Q: I have a nanobody and its target, 5-aminolevulic acid synthase from Falsigemmobacter.

Target: MKPFVAALALGLMTLSPLQAQEVRGKTYRLGAQAVTVYDHAFLNAEEKATLDLVATNEQALALFVTKPGRYSAMAVSPDDGFIRGGQPVPSAIALSDLESRDAARAAVLKDCNAARKGKKDCLLVLEVAPSS

Starting nanobody: QVQLQESGGGLVQAGGSLRLSCKASGISSSIALMTWYRQAPGKERELVALILEALGDRTVDSVKGRFTISRDNVQNTVYLEMNNLKPEDTAVYYCNALEYSGYPDYWGQGTQVTVSS

In silico complex, binder last:
Amino acid sequence: MKPFVAALALGLMTLSPLQAQEVRGKTYRLGAQAVTVYDHAFLNAEEKATLDLVATNEQALALFVTKPGRYSAMAVSPDDGFIRGGQPVPSAIALSDLESRDAARAAVLKDCNAARKGKKDCLLVLEVAPSS
Amino acid sequence: QVQLQESGGGLVQAGGSLRLSCKASGISSSIALMTWYRQAPGKERELVALILEALGDRTVDSVKGRFTISRDNVQNTVYLEMNNLKPEDTAVYYCNALEYSGYPDYWGQGTQVTVSS
């Protein structure tokens, strides 16, 4: 018997409500791709509109999809964002043509964390995978 | 209403260069994506390059290293720099603009590029 469920839930409830709640990805099916957007609270309106366009418009998705059967991702520092003054933020990293979901996630998070100016670890904002 | 005008096409010898321009008028801040397509006689229209203002740009593999897309936000103009042109680049080149909402999109009338051997 594992009576720790209440203690774990209590710990999550005391730490989670304001800042620790993970944003669940919303997945769109767009052509032959599955596009997942993480609508983090730190994203501004322009950034959210840009991610929504990529997830719902095949023409915009072509920025990320270069070969069938490959994986793409994008990571962003919460302190830096990816659009400032109408311009791309250099620490925001998008990579295409990776061989797996895990490879794409790892690569963008690594490069974003190496490039970020703020203290907060980079987070995924976008993933693109083949629809199975 | 957005209107697009392509220019800069013409006849050029293989190995030469051209710069295409796509000037947008009636622009609002709602334009998110600018794309160059081309269509050769008897072939389907194909993607060449695109630029999503807030995110980045891309060229397709067949023109990578030879073509560069760029944008001048002051003049509301997108450029396609085409270098080391080959006869296979012969086509009508079309500019397309897409709003953040994903609709409507806008098309130019096209500009002919002919590369002689």
């Amino acid at each position: 018997m594992k009576p720790f469920v209440a203690a774990l839930a209590l710990g999550l409830m005391t730490l989670s409500p304001l800042q620790a709640q993970e944003v669940r990805g919303k997945t769109y099916r767009l052509g032959a791709q599955a596009v997942t957007v993480y609508d983090h609270a730190f994203l501004n309106a322009e950034e959210k509109a840009t991610l929504d366009l990529v997830a719902t418009n095949e023409q915009a998705l072509a920025l990320f999809v270069t070969k069938p059967g490959r994986y793409s991702a994008m990571a962003v520092s919460p302190d830096d964002g990816f659009i400032r003054g109408g311009q791309p933020v250099p620490s925001a990293i998008a990579l295409s043509d990776l061989e797996s979901r895990d490879a794409a996630r790892a690569a963008v998070l690594k490069d974003c964390n190496a490039a970020r100016k703020g203290k907060k670890d980079c987070l995924l904002v976008l993933e693109v995978a083949p629809s199975s | 209403q957005v209107q697009l005008q392509e220019s800069g096409g013409g006849l050029v010898q293989a190995g030469g260069s051209l710069r295409l321009s796509c000037k947008a008028s009636g622009i609002s801040s709602s334009i998110a994506l600018m794309t160059w397509y081309r269509q050769a006689p008897g072939k389907e229209r194909e993607l060449v390059a695109l630029i999503l203002e807030a995110l980045g740009d891309r060229t397709v593999d067949s023109v990578k290293g030879r073509f560069t897309i760029s944008r001048d936000n002051v003049q509301n103009t997108v450029y396609l720099e085409m270098n080391n042109l080959k006869p296979e680049d012969t086509a009508v080149y079309y500019c397309n603009a897409l709003e953040y909402s994903g609709y409507p999109d806008y098309w130019g009338q096209g500009t002919q590029v002919t590369v002689s051997s």

How does this design sit?

A: All structures and binding effects here are computed, not measured. Numbering runs sequentially along each chain. The binder's CDR2 leucines L50, L52 and L55 cover a largely hydrophobic patch around target L63. Binder T35 and N96 hydrogen-bond to target Q59, binder R58 bonds to the backbone of target A62 and V65, and binder Y100 rests on target A49 and T50.

Q: I'm worried A32→M with G56→N might wreck binding. Should I be?

A: Yes, binding is predicted to worsen. In CDR1, A32 grazes target L53, while methionine finds no stable partner. CDR2 position 56 only brushes target L63 either way, and binder L55 loses its packing there. The added bulk seems to buy nothing, so the start remains the working design.

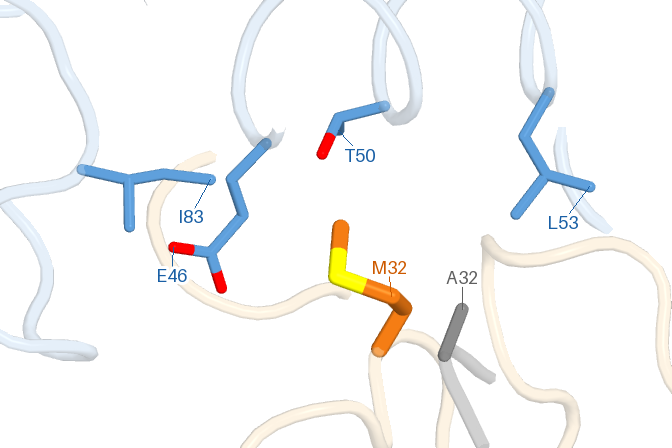
A32→M near target E46, T50, L53 and I83, with the old side chain gray, the new one orange and target residues blue. Dashes in these pictures mark polar contacts in a single prediction; the text goes by what most predictions agree on, which may be fewer bonds.

Q: So if I introduce L98→P and G102→K, does binding go down?

A: Yes, predicted binding drops sharply. Both CDR3 positions lose their light contact with target L53, and the pose shifts. New contacts form elsewhere, but binder T35 loses its bond to target Q59, and L50 and L55 lose some packing. Adding proline or removing glycine may distort the loop. Neither edit stays.

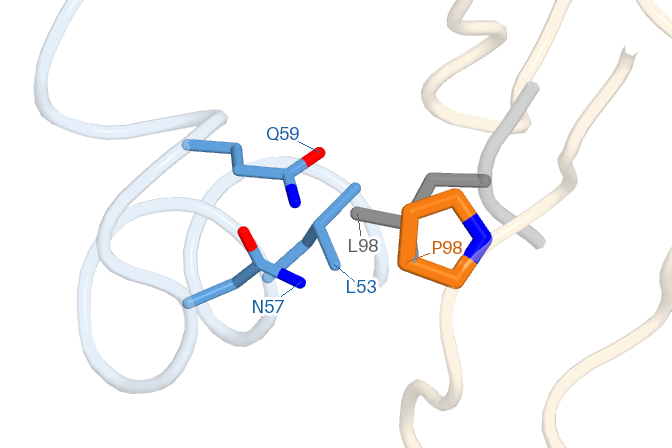
L98→P beside target L53, N57 and Q59.

Q: Does L33→I with L50→I hurt binding?

A: Yes, it hurts in the model, so both leucines stay. CDR1 position 33 trades target Q59 for target L53, while CDR2 position 50 adds Q59 to its contacts. Binder L55 comes off target L63. Branching closer to the backbone may disturb the neighboring fit, even at equal size.

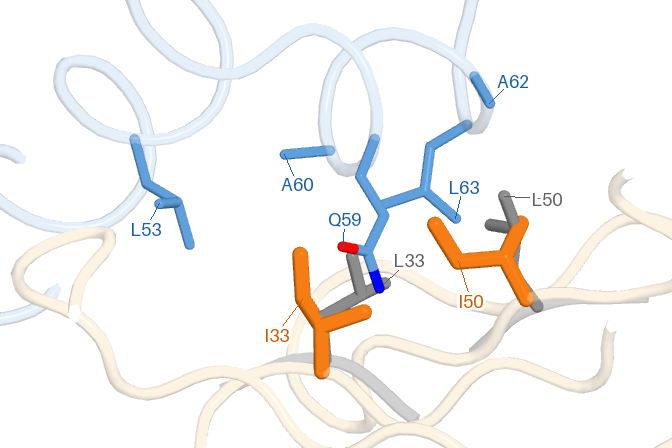
L33→I and L50→I among target L53, Q59, A60, A62 and L63.

Q: Is L98→N with Y100→R deleterious?

A: Yes, it is predicted to be, and is dropped. In CDR3, R100 forms a salt bridge with target E46 and a hydrogen bond to T50, but gives up the ring's packing on T50. N98 no longer grazes target L53, and binder T35 loses its bond to target Q59. The new polar contacts apparently cannot cover those losses.

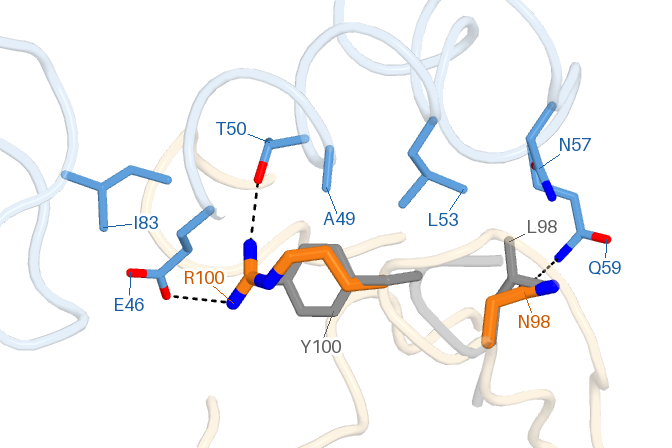
L98→N and Y100→R with target E46, A49, T50, L53 and Q59.

Q: Should I worry about L33→R together with L50→I?

A: Yes, binding is predicted to be far worse, so the pair is discarded. No reliable pose emerges to explain it. L50→I also appears in the milder setback with I33, which casts suspicion on arginine: a long, charged side chain may not fit where L33 meets target Q59 and A60.

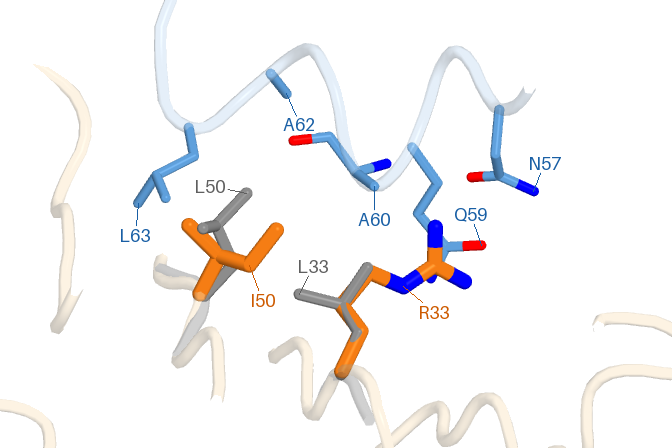
L33→R and L50→I laid onto the earlier design's pose, by target Q59, A60, A62 and L63.

Q: If I introduce L52→I and E53→L, does binding go down?

A: No, predicted binding goes up, and both CDR2 edits enter the working design. I52 keeps target L63 and exchanges T50 for A60. Binder position 53 only skims target G86 and P88, before and after. A better fit at 52 or removal of the charge at 53 could be responsible; this round cannot separate them.

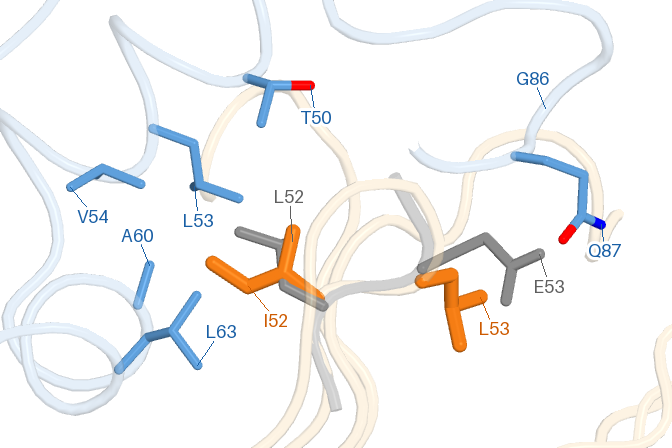
L52→I and E53→L with target T50, A60, L63, G86 and Q87.

Q: Do A54→G and S101→L hurt binding?

A: No, they are predicted to help, and both carry forward. In CDR2, G54 gives up alanine's packing on target I83, while binder L53 settles onto target I83, G86 and Q87. Removing the methyl may make room for that neighbor, though binder R71 loses a bond to the target G86 backbone. In CDR3, L101 lightly touches target L53, where serine has no lasting contact.

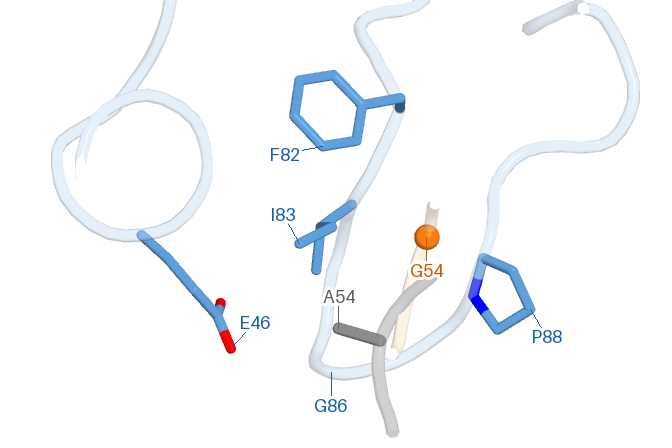
A54→G near target F82, I83, G86 and P88.

Q: Is L33→I with L53→F on the binder deleterious?

A: Yes, strongly so in the prediction, and neither is kept. Binder F53 merely brushes target I83, losing leucine's packing along that loop, perhaps because the rigid ring fits poorly. I33 again trades target Q59 for target L53. Binder Y37 also loses a bond to target Q59, and binder Y100 leaves target E46.

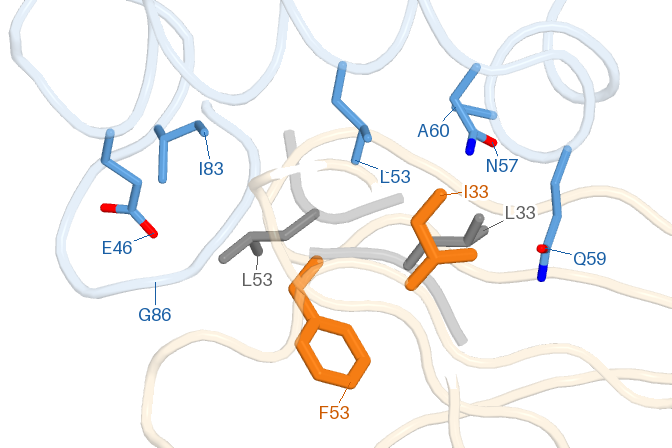
Binder L33→I and L53→F with target L53, Q59, A60, I83 and G86.

Q: I'm worried N96→S with L98→H might spoil binding. Should I be?

A: Yes, binding is expected to weaken, so the working design stands. The contacts don't explain it. In CDR3, S96 keeps the hydrogen bond to target Q59, while H98 lies against target L53 and bonds to N57. Extra contacts alone evidently don't guarantee a better design.

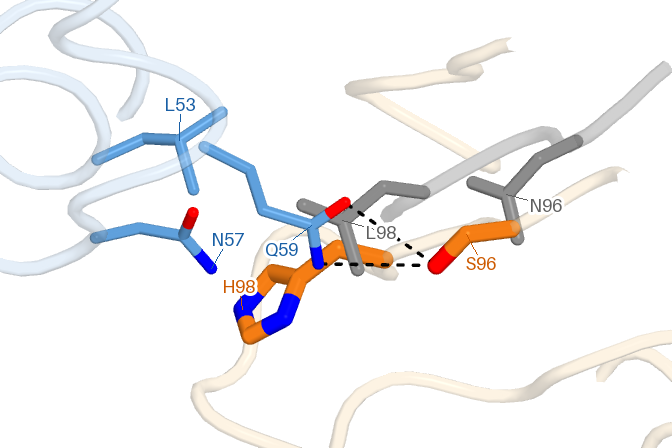
N96→S and L98→H beside target L53, N57 and Q59.

Q: So with L55→V and L98→I, does binding fall?

A: No, it rises in the model, and both join the working design. The smaller V55 keeps target L63, F64 and M74 but releases T50 and F82. I98 packs against target L53, which leucine only grazes. Binder S30, N73 and Y100 gain hydrogen bonds to target E46, Q87 and T50 respectively, while binder Y37 loses its bond and binder L53 some packing. The benefit may come from this wider resettling.

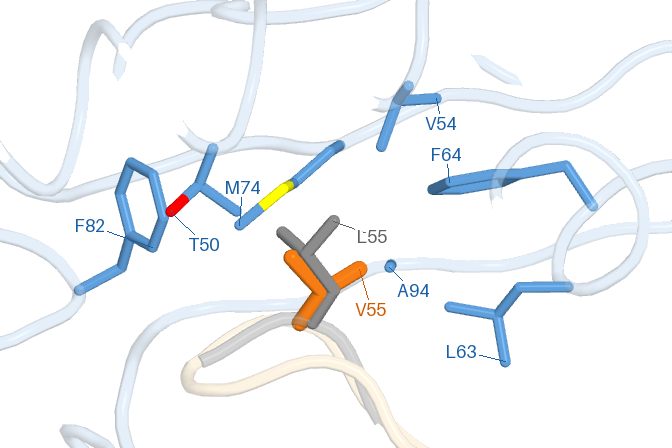
L55→V among target T50, L63, F64, M74 and F82.

Q: Do G54→P and G56→P hurt binding?

A: Yes, predicted binding suffers badly, so both glycines stay. P54 gains packing on target M74, F82 and P88, and P56 skims target L63 and A94. However, binder L50 comes off target A62, I52 off A60, and N73 loses its bond to Q87. Two prolines may constrain CDR2 in a shape that displaces its other residues.

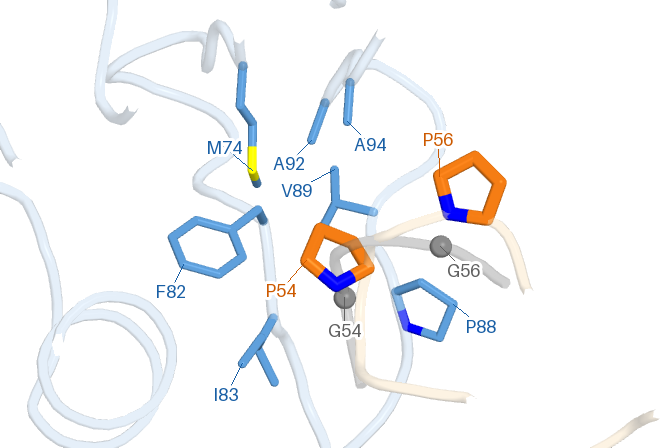
G54→P and G56→P with target M74, F82, I83, P88 and A94.

Q: Is T35→L with I98→H deleterious?

A: Yes, the prediction is for weaker binding, and neither is adopted. In CDR1, leucine cannot make threonine's hydrogen bond to target Q59. H98 bonds to target N57 and Q59 but gives up packing on target L53, and binder S30, N73 and Y103 lose hydrogen bonds. Both rounds with H98 fare worse, though neither isolates it.

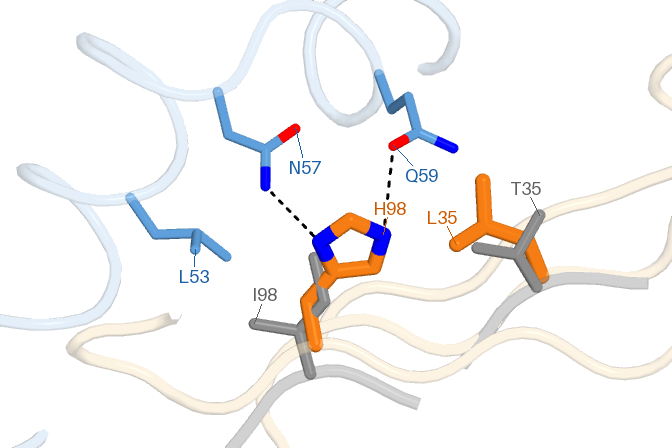
T35→L and I98→H beside target L53, N57 and Q59.

Q: Should I be worried about L50→F with G54→F?

A: Yes, computed binding is much worse, and the pair is set aside. There is no trustworthy pose to inspect. In the working design, L50 sits against target A62 and L63, and G54 lies close to target F82 and I83, so either ring might crowd the interface.

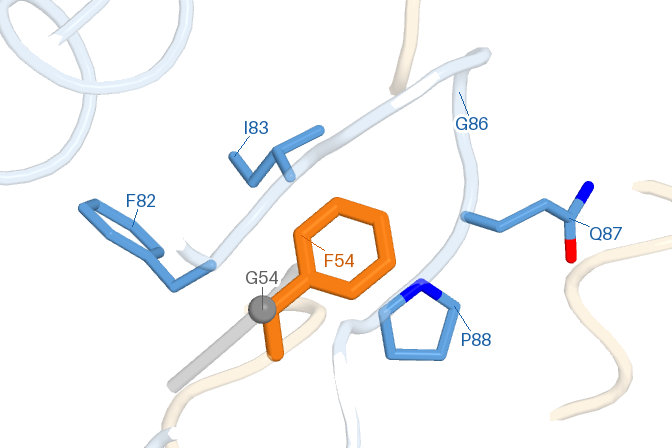
G54→F near target F82, I83, G86, Q87 and P88.

Q: If I introduce R58→F and Y100→G, does binding go down?

A: Yes, steeply in the prediction, so R58 and Y100 remain. In CDR2, F58 still packs on target L63 and T66 but cannot hydrogen-bond to the A62 backbone. G100 barely reaches target A49, losing tyrosine's packing across E46, A49 and T50 and its bond to T50. Binder N96 and Y103 lose bonds too. Either edit may remove an anchor.

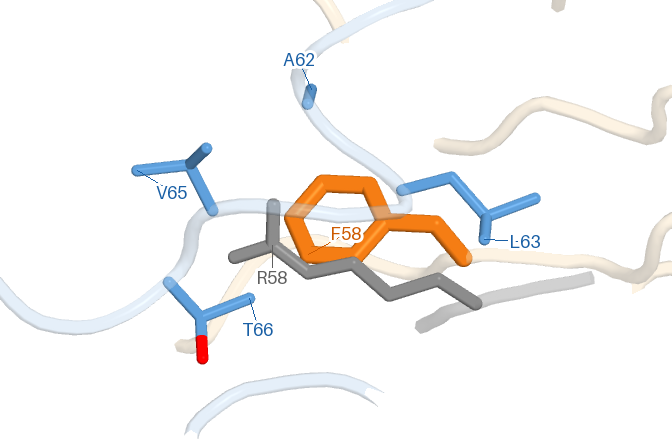
R58→F with target A62, L63, V65 and T66.

Q: Does V55→I with Y103→F hurt binding?

A: No, predicted binding is essentially unchanged, and the working design stays as it is. I55 adds packing on target T50 and F82. In CDR3, F103 rests on target A49 and L53, but tyrosine's bonds to target D52 and the A49 backbone are gone. The gain and loss may cancel, or both may be small.

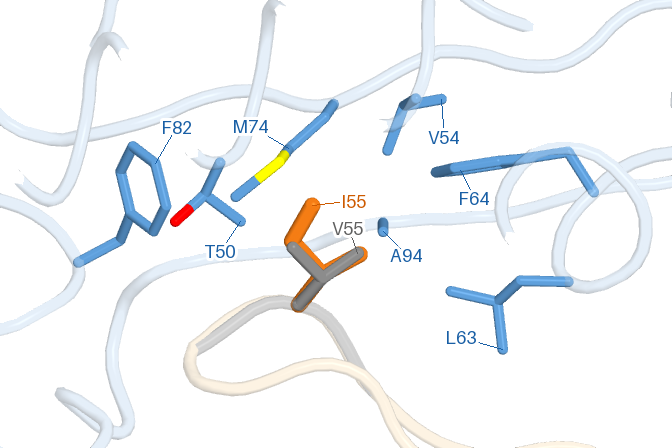
V55→I among target T50, L63, F64, M74 and F82.

Q: Is G56→P with N96→F deleterious?

A: Yes, severely so in the model, and both are left out. P56 packs on target A94. F96 lies against target Q59 without asparagine's hydrogen bond, binder T35 loses its bond to Q59 as well, and binder N73 lets go of target Q87. Binder Y37 gains a bond to Q59, apparently too little to compensate. The proline may share the blame.

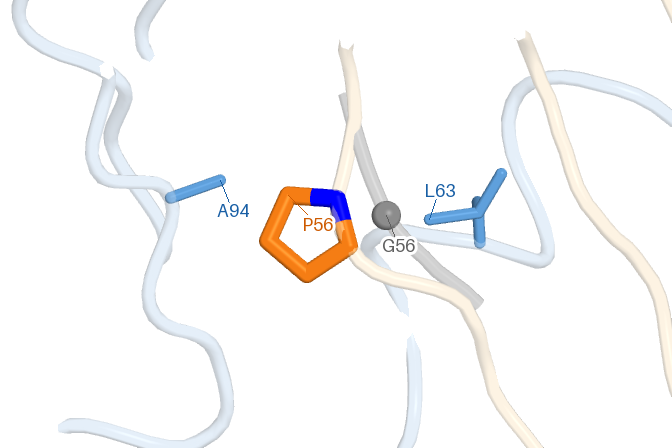
G56→P near target L63 and A94.

Q: Which design comes out best overall?

A: The one carrying L52→I, E53→L, A54→G, L55→V, L98→I and S101→L. It is predicted to bind far better than the start, with a confidently modelled interface.

Its sequence: QVQLQESGGGLVQAGGSLRLSCKASGISSSIALMTWYRQAPGKERELVALIILGVGDRTVDSVKGRFTISRDNVQNTVYLEMNNLKPEDTAVYYCNAIEYLGYPDYWGQGTQVTVSS

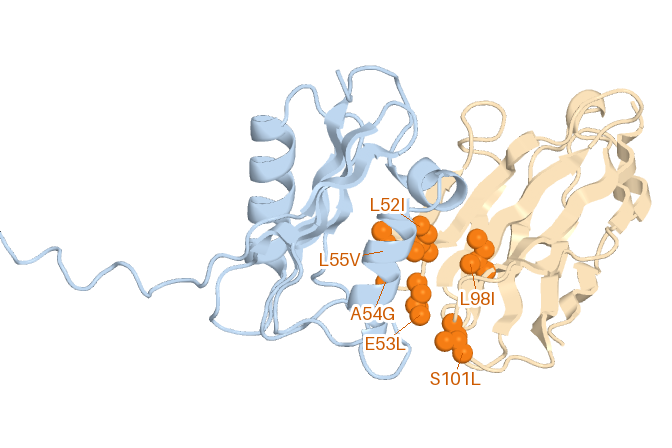
The whole final complex, with the target pale blue, the binder pale orange and side chains that differ from the start as orange spheres.

Q: What does this target want from a binder?

A: The predictions favor aliphatic side chains on its hydrophobic surface: binder L33 on target A60, L50 and I52 around L63, V55 on L63, F64 and M74, and I98 on target L53, with binder L53 on target I83. Isoleucine also appears tolerated at binder position 55.

They also favor keeping polar partners around that core. Binder T35 and N96 bond to target Q59, R58 to the A62 backbone, S30 to E46 and framework N73 to Q87. Binder Y100 and Y103 combine ring packing with hydrogen bonds along the target helix from E46 to L53, although the Y103 hydroxyl may be dispensable.

Glycine is favored at binder positions 54 and 56. The designs predicted to fare worst put proline at 54, 56 or 98, phenylalanine at 50, 53, 54, 58 or 96, arginine at 33, glycine at 100 or lysine at 102. Since every edit comes paired with another, these are cautions about combinations, and no single edit is proven responsible.